The target is an HTH LytTR-type domain-containing protein from Prevotellaceae, and the sequence used may be just one domain of it.

Target sequence: MAKLFFNTRDELTVVDSEEIAVIQANGNYSKILTIYRKEIMLSSGISKVEQTLKSIKEKKSKFVRVGRSLIVNHSFLQKIDLLKQQMLLSCKGNEIRINVSKKTLRVYKDAIATSIKIKNNETVHIGDRGESTL

The starting design is a helical minibinder of 86 residues: NNELRRIIRKILRMMRRVARMRKNGELDDEKRERVLRRLRRKLRRAEEAGADETVLAMYRILIFVLEDDGDIEGFAEIFEEGVENQ

The predicted pose of the binder on its target:
């Protein structure tokens, strides 16, 4: 289990990175929302939090900053709902739902769809000479 | 096909170069705008050439992420899962 240490002048906060579902900007502060719905406020801005997440030696969770104010644990993504402007994240039977702008969700959804297309192109080249990607 | 794969990998290499600039603090507003202008030209030329929708989507996503000062490395990792996740 990778623990993250957020050390400031007046405070040390320790967070299990495998429990983090999202991180949201809140002015000059950041709010971590765990998959268990615990909220943890950090006195560090979201860019510093992003730097800390990028320094993890073992990358068991894939954190992606999908917009100026939001970092998502990509490993927990279950659903993007453009009409409701919501994202559903889940892990080990726990779920959370967050509101995200339609523009950000569209870009994130499109990136995932594009990744699938890239994978299908590689799979056809390597493994399925006699079978199409259909 | 091989041509599409080559173009995709070329775009991924460019994304990695830009991500490295951002990580190193070398991607100031002026350089970001220069990269955006180059990407917009590449997108326009790809559209005019009838490029594959995958290529067009990659350019559009990269442009949006850069306009929002976003996580180019993270989006490159999403795309590379489609390439390297074997």
């Amino acid at each position: 289990m990778a623990k993250l240490f957020f050390n400031t002048r007046d405070e040390l906060t320790v967070v299990d990175s495998e429990e983090i579902a999202v991180i949201q900007a809140n002015g000059n502060y950041s709010k971590i929302l765990t998959i268990y719905r615990k909220e943890i406020m950090l006195s560090s801005g979201i860019s510093k939090v992003e730097q800390t997440l990028k320094s993890i030696k073992e990358k068991k969770s894939k954190f992606v900053r999908v917009g100026r104010s939001l970092i998502v644990n990509h490993s927990f993504l279950q659903k993007i709902d453009l009409l409701k402007q919501q994202m559903l994240l889940s892990c080990k039977g726990n779920e959370i739902r967050i509101n995200v702008s339609k523009k950000t969700l569209r870009v994130y959804k499109d990136a995932i769809a594009t990744s699938i297309k890239i994978k299908n192109n590689e799979t056809v080249h390597i493994g399925d000479r006699g079978e199409s990607t259909l | 096909n091989n041509e599409l794969r080559r173009i995709i990998r070329k775009i991924l290499r460019m994304m990695r170069r830009v991500a490295r600039m951002r990580k190193n603090g070398e991607l100031d507003d002026e350089k970001r705008e220069r990269v955006l202008r180059r990407l917009r030209r590449k997108l326009r030329r790809a559209e005019e050439a009838g490029a594959d929708e995958t290529v067009l989507a990659m350019y559009r996503i990269l442009i949006f992420v850069l306009e929002d000062d976003g996580d180019i490395e993270g989006f490159a990792e999403i795309f590379e899962e489609g390439v390297e996740n074997q």

The site on the target combines a strand and loop, F63 to R68, with a helical stretch running from K103 to N121. The target's S47, E50, K54 and H74 lie alongside.

All structures and outcomes here are computed rather than measured, with each mutation's effect inferred from a prediction of the complex. Every step mutates the running best, initially the starting design, and is compared with it.

## Step 1: F79→Y

F79, in the binder's fourth helix, packs against target A111, T114 and I118. Tyrosine is predicted to destabilize the complex and is dropped. The new ring keeps those partners and adds target S115, but binder I78 loses its contacts with target Y108 and S115. The hydroxyl may crowd the neighboring packing.

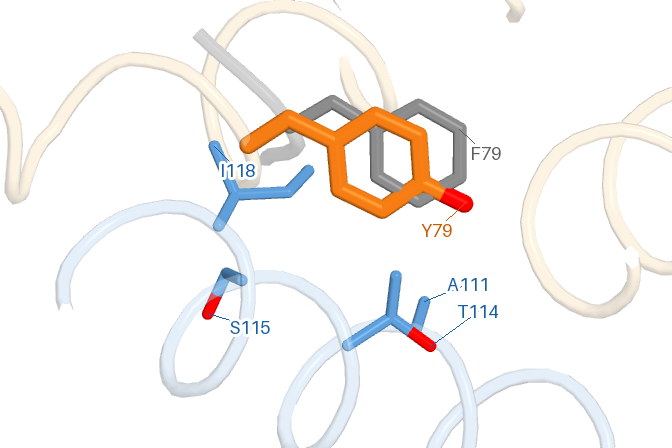
F79→Y beside target A111, T114, S115 and I118, with the old side chain gray, the new one orange and target residues blue. Each close-up shows one of several predicted models, with close polar atoms joined by dashes; only those that persist from model to model count as bonds in the text.

## Step 2: D52→S

D52 sits in a binder loop with no lasting contact to the target. Computed binding is about the same with serine, so the starting design stays. Serine finds no steady partner either, which suggests that this charge matters little.

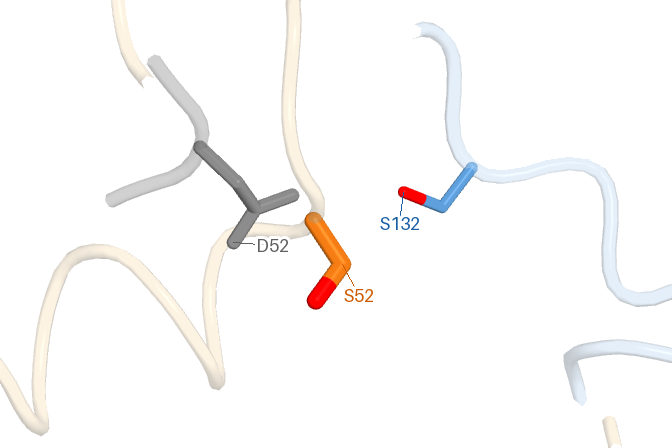
D52→S, shown with target S132.

## Step 3: G70→A and I72→P

G70 lies in the loop before the binder's fourth helix and I72 at that helix's start; neither has a steady target contact. The pair is expected to enhance affinity and becomes the running best. A70 now packs on target V66, and binder D68 gains a backbone hydrogen bond with target R68. P72 finds no partner. Both mutations restrict the backbone and may steady the loop, but their contributions cannot be separated.

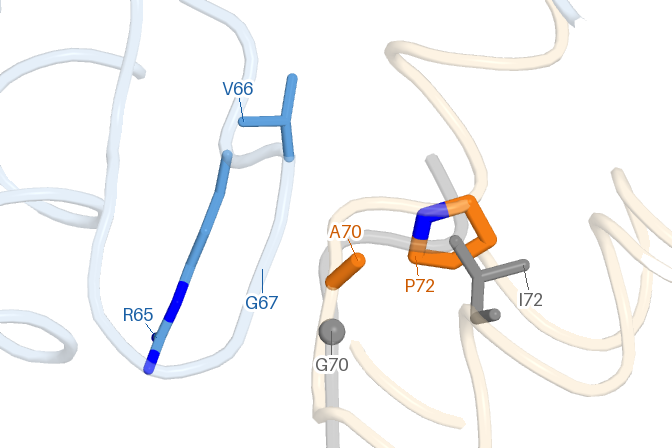
G70→A and I72→P near target R65, V66 and G67.

## Step 4: E77→I and V83→I

Both positions are in the fourth helix, where E77 grazes target K62 and V83 grazes target K119 and E122. This variant underperforms in silico and is set aside. I77 has no steady contact, I83 only brushes target I118, and binder A70 comes off target V66. The added hydrophobic bulk apparently finds little to bury against.

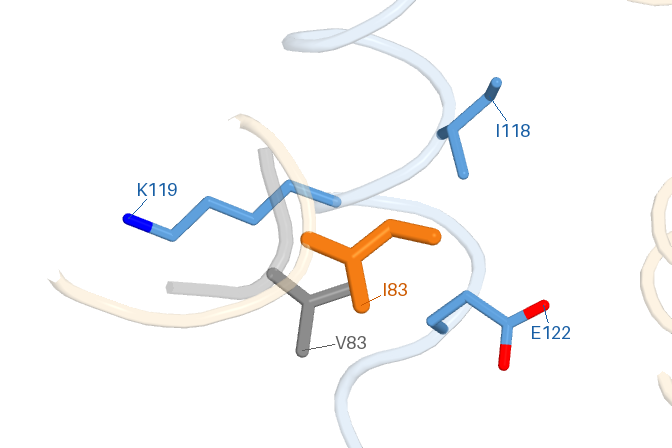
V83→I near target I118, K119 and E122.

## Step 5: E73→A and I78→H

In the same helix, E73 lightly touches target K54, while I78 packs against target V64, H74 and Y108. Computed binding goes down sharply, and the mutations are discarded. The binder can no longer be placed with confidence, so there are no new contacts to read. A polar histidine in a largely hydrophobic patch is a plausible cause, though losing the glutamate could contribute.

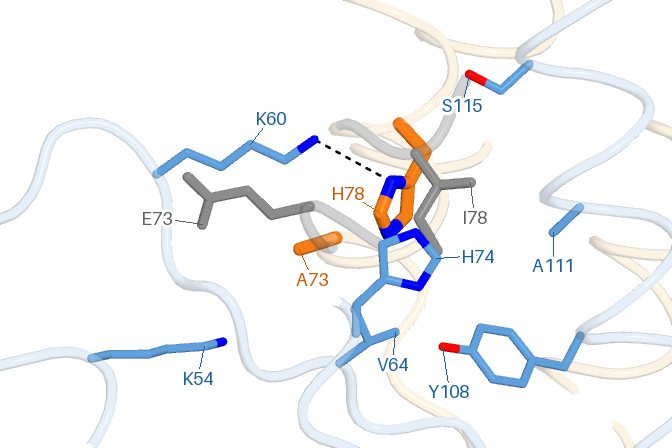
E73→A and I78→H, with target K54, V64, H74, Y108 and A111.

## Step 6: R22→K

R22, in the binder's first helix, forms a salt bridge with target E50 but also lies near the positive charge of target R65. Lysine is expected to neither help nor hurt, and arginine stays. K22 makes no steady contact, so perhaps the lost attraction and the relieved repulsion roughly cancel.

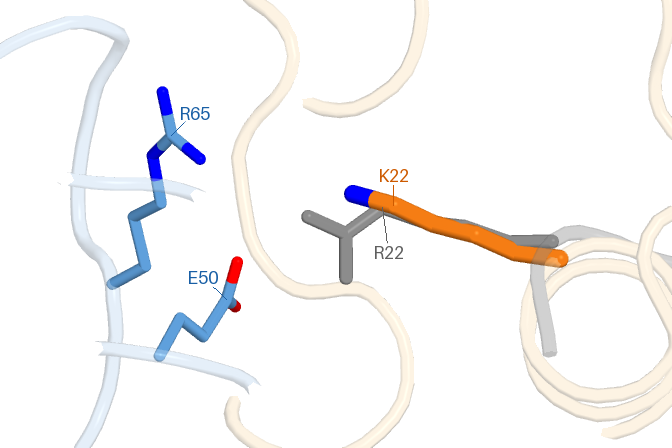
R22→K near target E50 and R65.

## Step 7: R5→K and I61→Q

R5, in the first helix, skims target N121 and E122. I61, in the third, packs on target V107, D110 and A111. Together the mutations are predicted to destabilize the complex greatly and are not kept. K5 has no steady partner. Q61 still packs on D110 and A111 and hydrogen-bonds to the D110 backbone, but loses V107. A polar amide is probably a poor trade for that hydrophobic contact, although it is not tested alone.

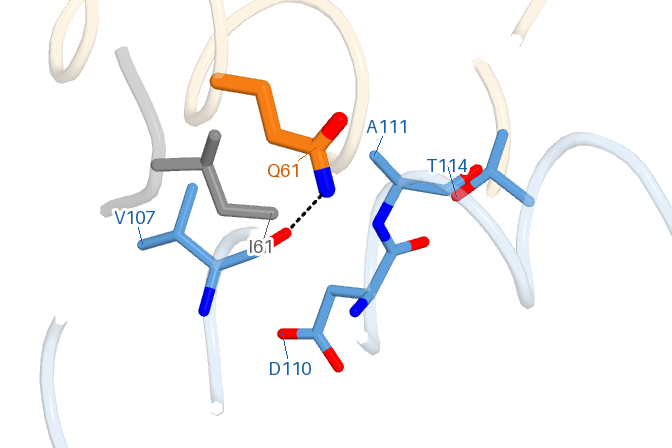
I61→Q with target V107, D110, A111 and T114.

## Step 8: N2→Q and I78→W

N2, near the binder's N-terminus, has no steady contact, whereas I78 rests on target V64, H74 and Y108. The variant performs about equally in silico, leaving the running best unchanged. Q2 remains unengaged, and W78 keeps the old partners while adding target A111 and I112. However, binder I61 and F75 lose target V107, and binder E81 loses a salt bridge with target K62. The large ring seems to fit at its neighbors' expense.

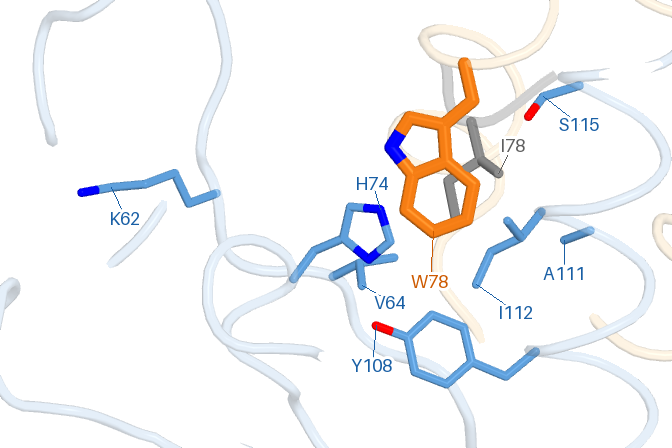
W78 from I78→W among target V64, H74, Y108, A111 and I112.

## Step 9: N2→L and A70→K

N2 has no target partner, and A70, in the loop, packs on target V66. These mutations are expected to reduce affinity and are dropped. L2 makes no steady contact. K70 lies against target R65 and R68, and binder D68 loses its backbone hydrogen bond with R68. The likely problem is a long, positive side chain beside the arginines.

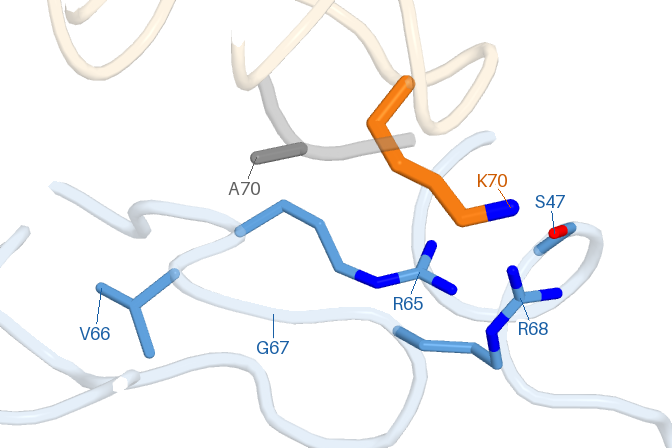
A70→K near target R65, V66, G67 and R68.

## Step 10: F75→Y

F75, in the fourth helix, packs against target V66, V107 and A111. With tyrosine, computed binding goes up, and this becomes the running best. Y75 retains that packing, adds target Y108 and hydrogen-bonds to the backbone of V66, while binder A70 shifts from V66 to target G67. Compare step 1: the same added hydroxyl here finds a hydrogen-bonding partner, which probably repays the cost of burying it.

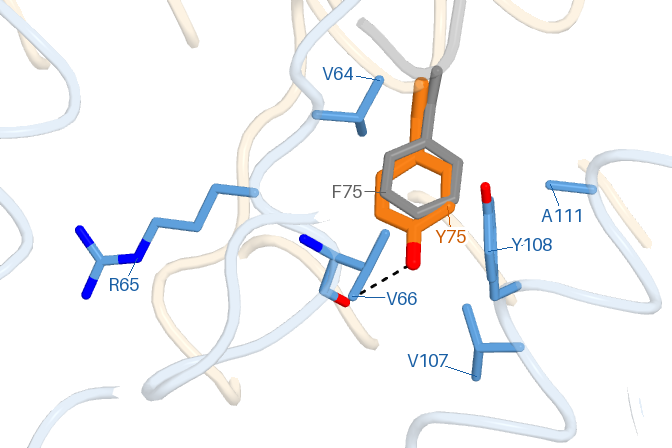
F75→Y with target V66, V107, Y108 and A111.

## Step 11: K23→A and I61→V

K23, in the first helix, has no steady contact, and I61 packs on target V107 and A111. The pair is predicted to stabilize the complex and is carried forward as the running best. A23 has no partner, and V61 keeps the packing of I61. Salt bridges appear between binder E67 and target K103, and between binder R22 and target E50. Valine may let the helix settle better while staying hydrophobic, but either mutation could be responsible.

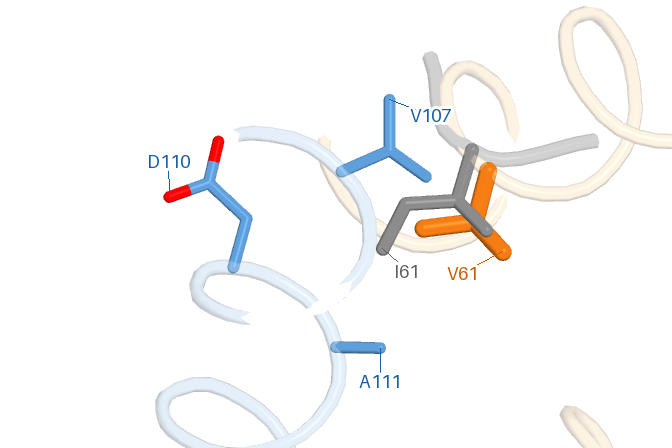
I61→V beside target V107, D110 and A111.

## Step 12: Y75→L and F79→L

Y75 hydrogen-bonds to the target V66 backbone and packs on target V66, V107, Y108 and A111; F79 rests on target A111 and T114. The double mutation underperforms badly in silico and is rejected. The binder shifts position, and although L79 keeps its partners, L75 only grazes its surroundings. Losing the reach and hydroxyl of tyrosine is the likelier cause, though both rings are removed at once.

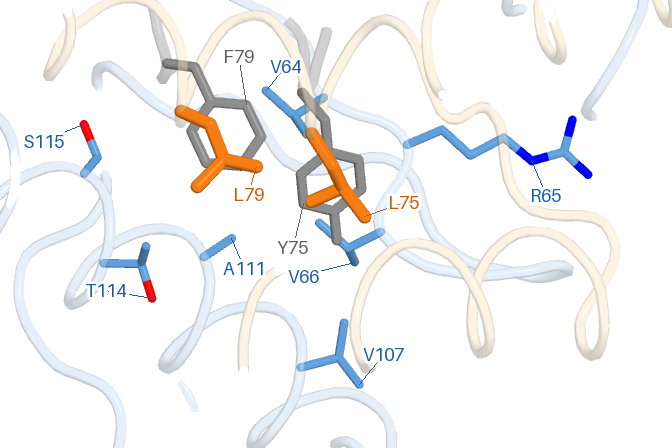
Y75→L and F79→L with target V66, V107, A111 and T114.

## Step 13: R22→K and D29→E

R22 again pairs with target E50, close to target R65, while D29 in the second helix has no steady contact. Computed binding barely moves, and neither mutation is kept. K22 only brushes E50, and E29 finds no partner. As in step 6, this salt bridge looks dispensable.

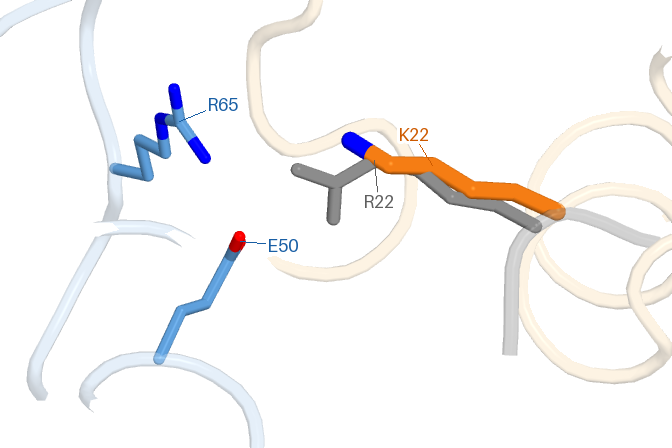
R22→K with target E50 and R65.

## Step 14: F64→E and Q86→E

F64, in the third helix, packs on target G67, K103, T104 and V107. Q86, the binder's last residue, grazes target K119. The mutations are expected to hurt, so the running best stands. E64 keeps only V107, and E86 has no steady contact. Binder E67 loses its salt bridge with K103, and binder D68 and D69 lose backbone hydrogen bonds to the target. Glutamate probably cannot replace the broad nonpolar face that supports this region.

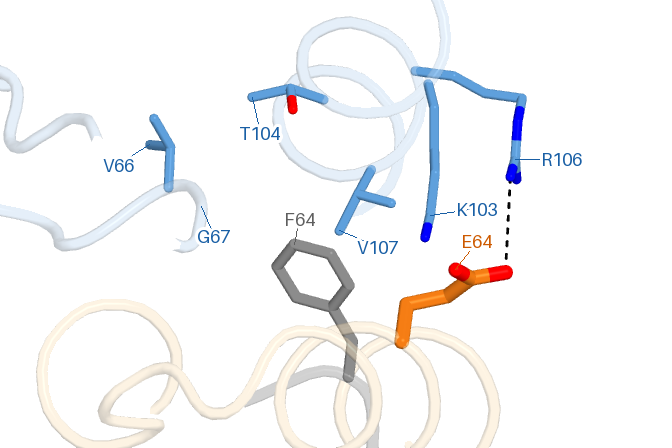
F64→E near target G67, K103, T104 and V107.

## Step 15: F64→W and D71→E

F64 covers target G67, K103, T104 and V107. D71, in the binder's loop, forms a salt bridge with target K54 and hydrogen-bonds to the backbone of target R65, close to the negative target E50. Predicted affinity falls steeply, and the pair is discarded. No reliable binding arrangement emerges. Each mutation keeps the residue's character but enlarges it, so either may overfill a closely fitted spot.

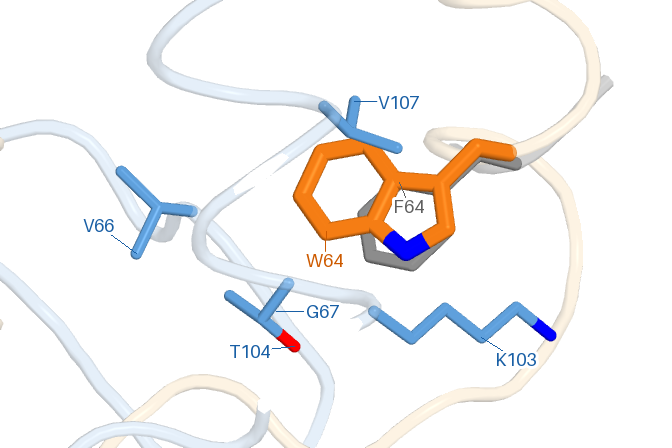
F64→W near target G67, K103, T104 and V107, with the variant laid onto the earlier design's pose.

## Step 16: D69→N and Q86→W

The backbone of loop residue D69 hydrogen-bonds to target R65, and Q86 lightly touches target K119. Predicted stability is essentially unchanged, so the mutations are not adopted. N69 keeps the bond, as one would expect of a backbone interaction. W86 packs on target I118 and E122 and hydrogen-bonds to E122, while binder R22 loses target E50. Extra contacts from a chain end may be too mobile to add much.

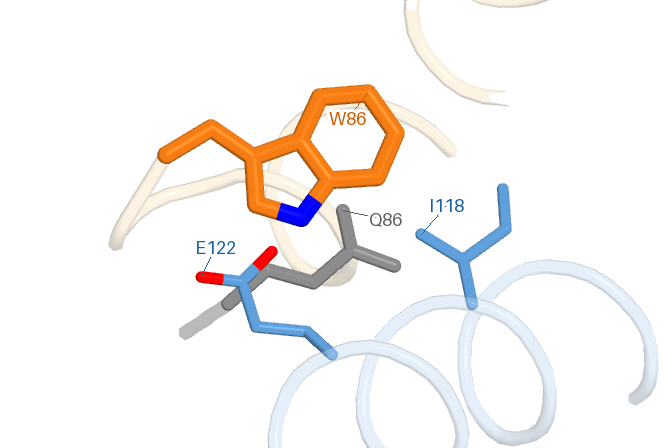
Q86→W beside target I118 and E122, with the old binder laid onto the new pose.

## Step 17: T54→I

T54, in the binder's third helix, packs on target T114 and I118. Isoleucine is expected to leave affinity about where it is, and threonine stays. I54 adds target K117, but binder V61 loses target V107 and binder R22 loses target E50. The gain at the rim may be offset by those losses.

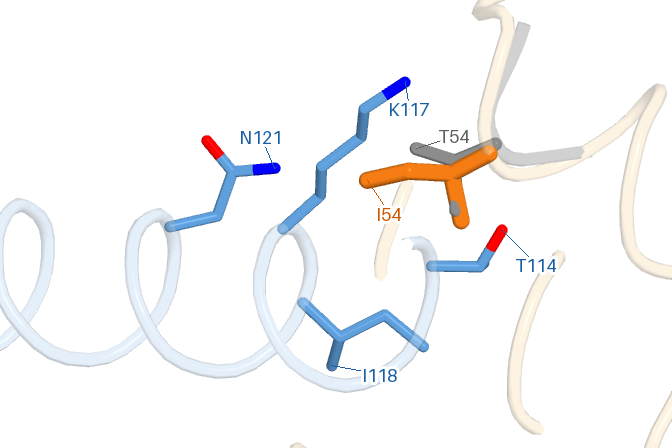
T54→I with target T114, K117, I118 and N121.

## Step 18: I78→L and Q86→L

I78 now packs on target H74, Y108, A111 and I112, and its backbone hydrogen-bonds to target S115; Q86 grazes target K119. Computed binding goes down a great deal, and the variant is dropped. L86 touches target E122. L78 keeps only H74 and the backbone bond, and binder V61 loses target V107. Since the tryptophan variant was tolerated, position 78 probably needs a shape that covers the patch around Y108, which leucine misses here. An effect of L86 cannot be excluded.

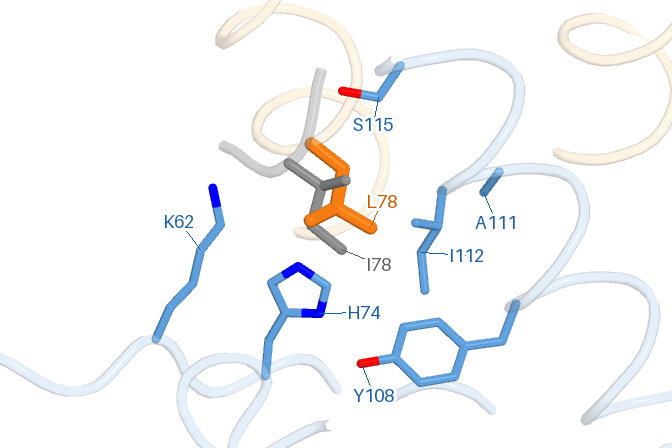
I78→L with target H74, Y108, A111, I112 and S115.

## Step 19: R16→K and Y75→I

R16, in the first helix, has no steady contact. Y75 packs on target V66, V107, Y108 and A111 and hydrogen-bonds to the V66 backbone. The pair is expected to hurt severely and is not kept. K16 finds no partner, I75 reaches only A111, and binder V61 and F64 lose some packing. Together with step 12, this suggests that a shorter aliphatic side chain cannot span the space the ring fills.

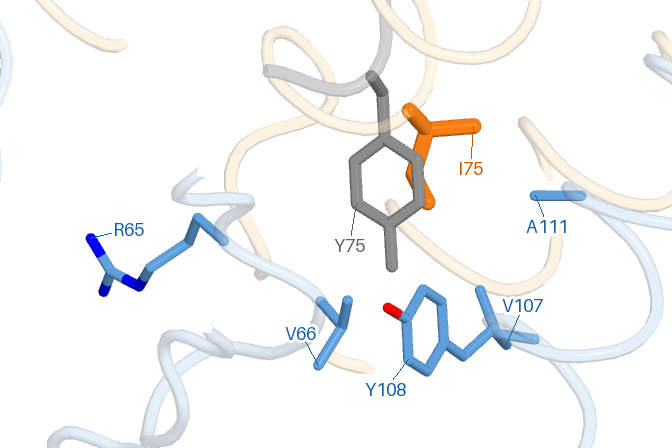
Y75→I near target V66, V107, Y108 and A111.

## What the predictions favor

The overall best is the design from step 11, carrying K23→A, I61→V, G70→A, I72→P and F75→Y. It far outperforms the start in silico, and its interface is predicted with confidence.

Final sequence: NNELRRIIRKILRMMRRVARMRANGELDDEKRERVLRRLRRKLRRAEEAGADETVLAMYRVLIFVLEDDADPEGYAEIFEEGVENQ

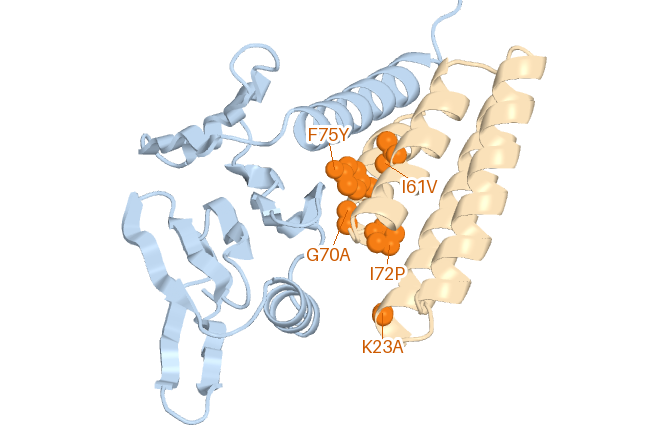
The whole final complex, with the target pale blue, the binder pale orange and the side chains that differ from the start as orange spheres.

The predictions favor a closely fitted hydrophobic core from the binder's third and fourth helices, laid over target V66, V107, Y108 and A111. Binder position 75 prefers an aromatic ring, ideally tyrosine, whose hydroxyl can reach the target V66 backbone. Position 78 suits isoleucine and tolerates tryptophan, position 61 suits a small hydrophobic residue such as valine, and positions 64 and 79 do best with phenylalanine among the residues tried.

Beside that core, the favored designs hold binder residues 67 to 71 against target R65 to R68, largely through backbone hydrogen bonds. They have alanine at 70, proline at 72 and aspartate at 71, with acidic side chains facing target K54 and K103. Changes at binder positions 22, 52 and 54 make little predicted difference.

The modelled results argue against polar or charged replacements at 61, 64 and 78, tyrosine at 79, aliphatic residues at 75, leucine at 78, positive charge at 70, and enlarging 64 and 71 together. Most of these warnings come from paired mutations, so the blame on any one residue remains an inference.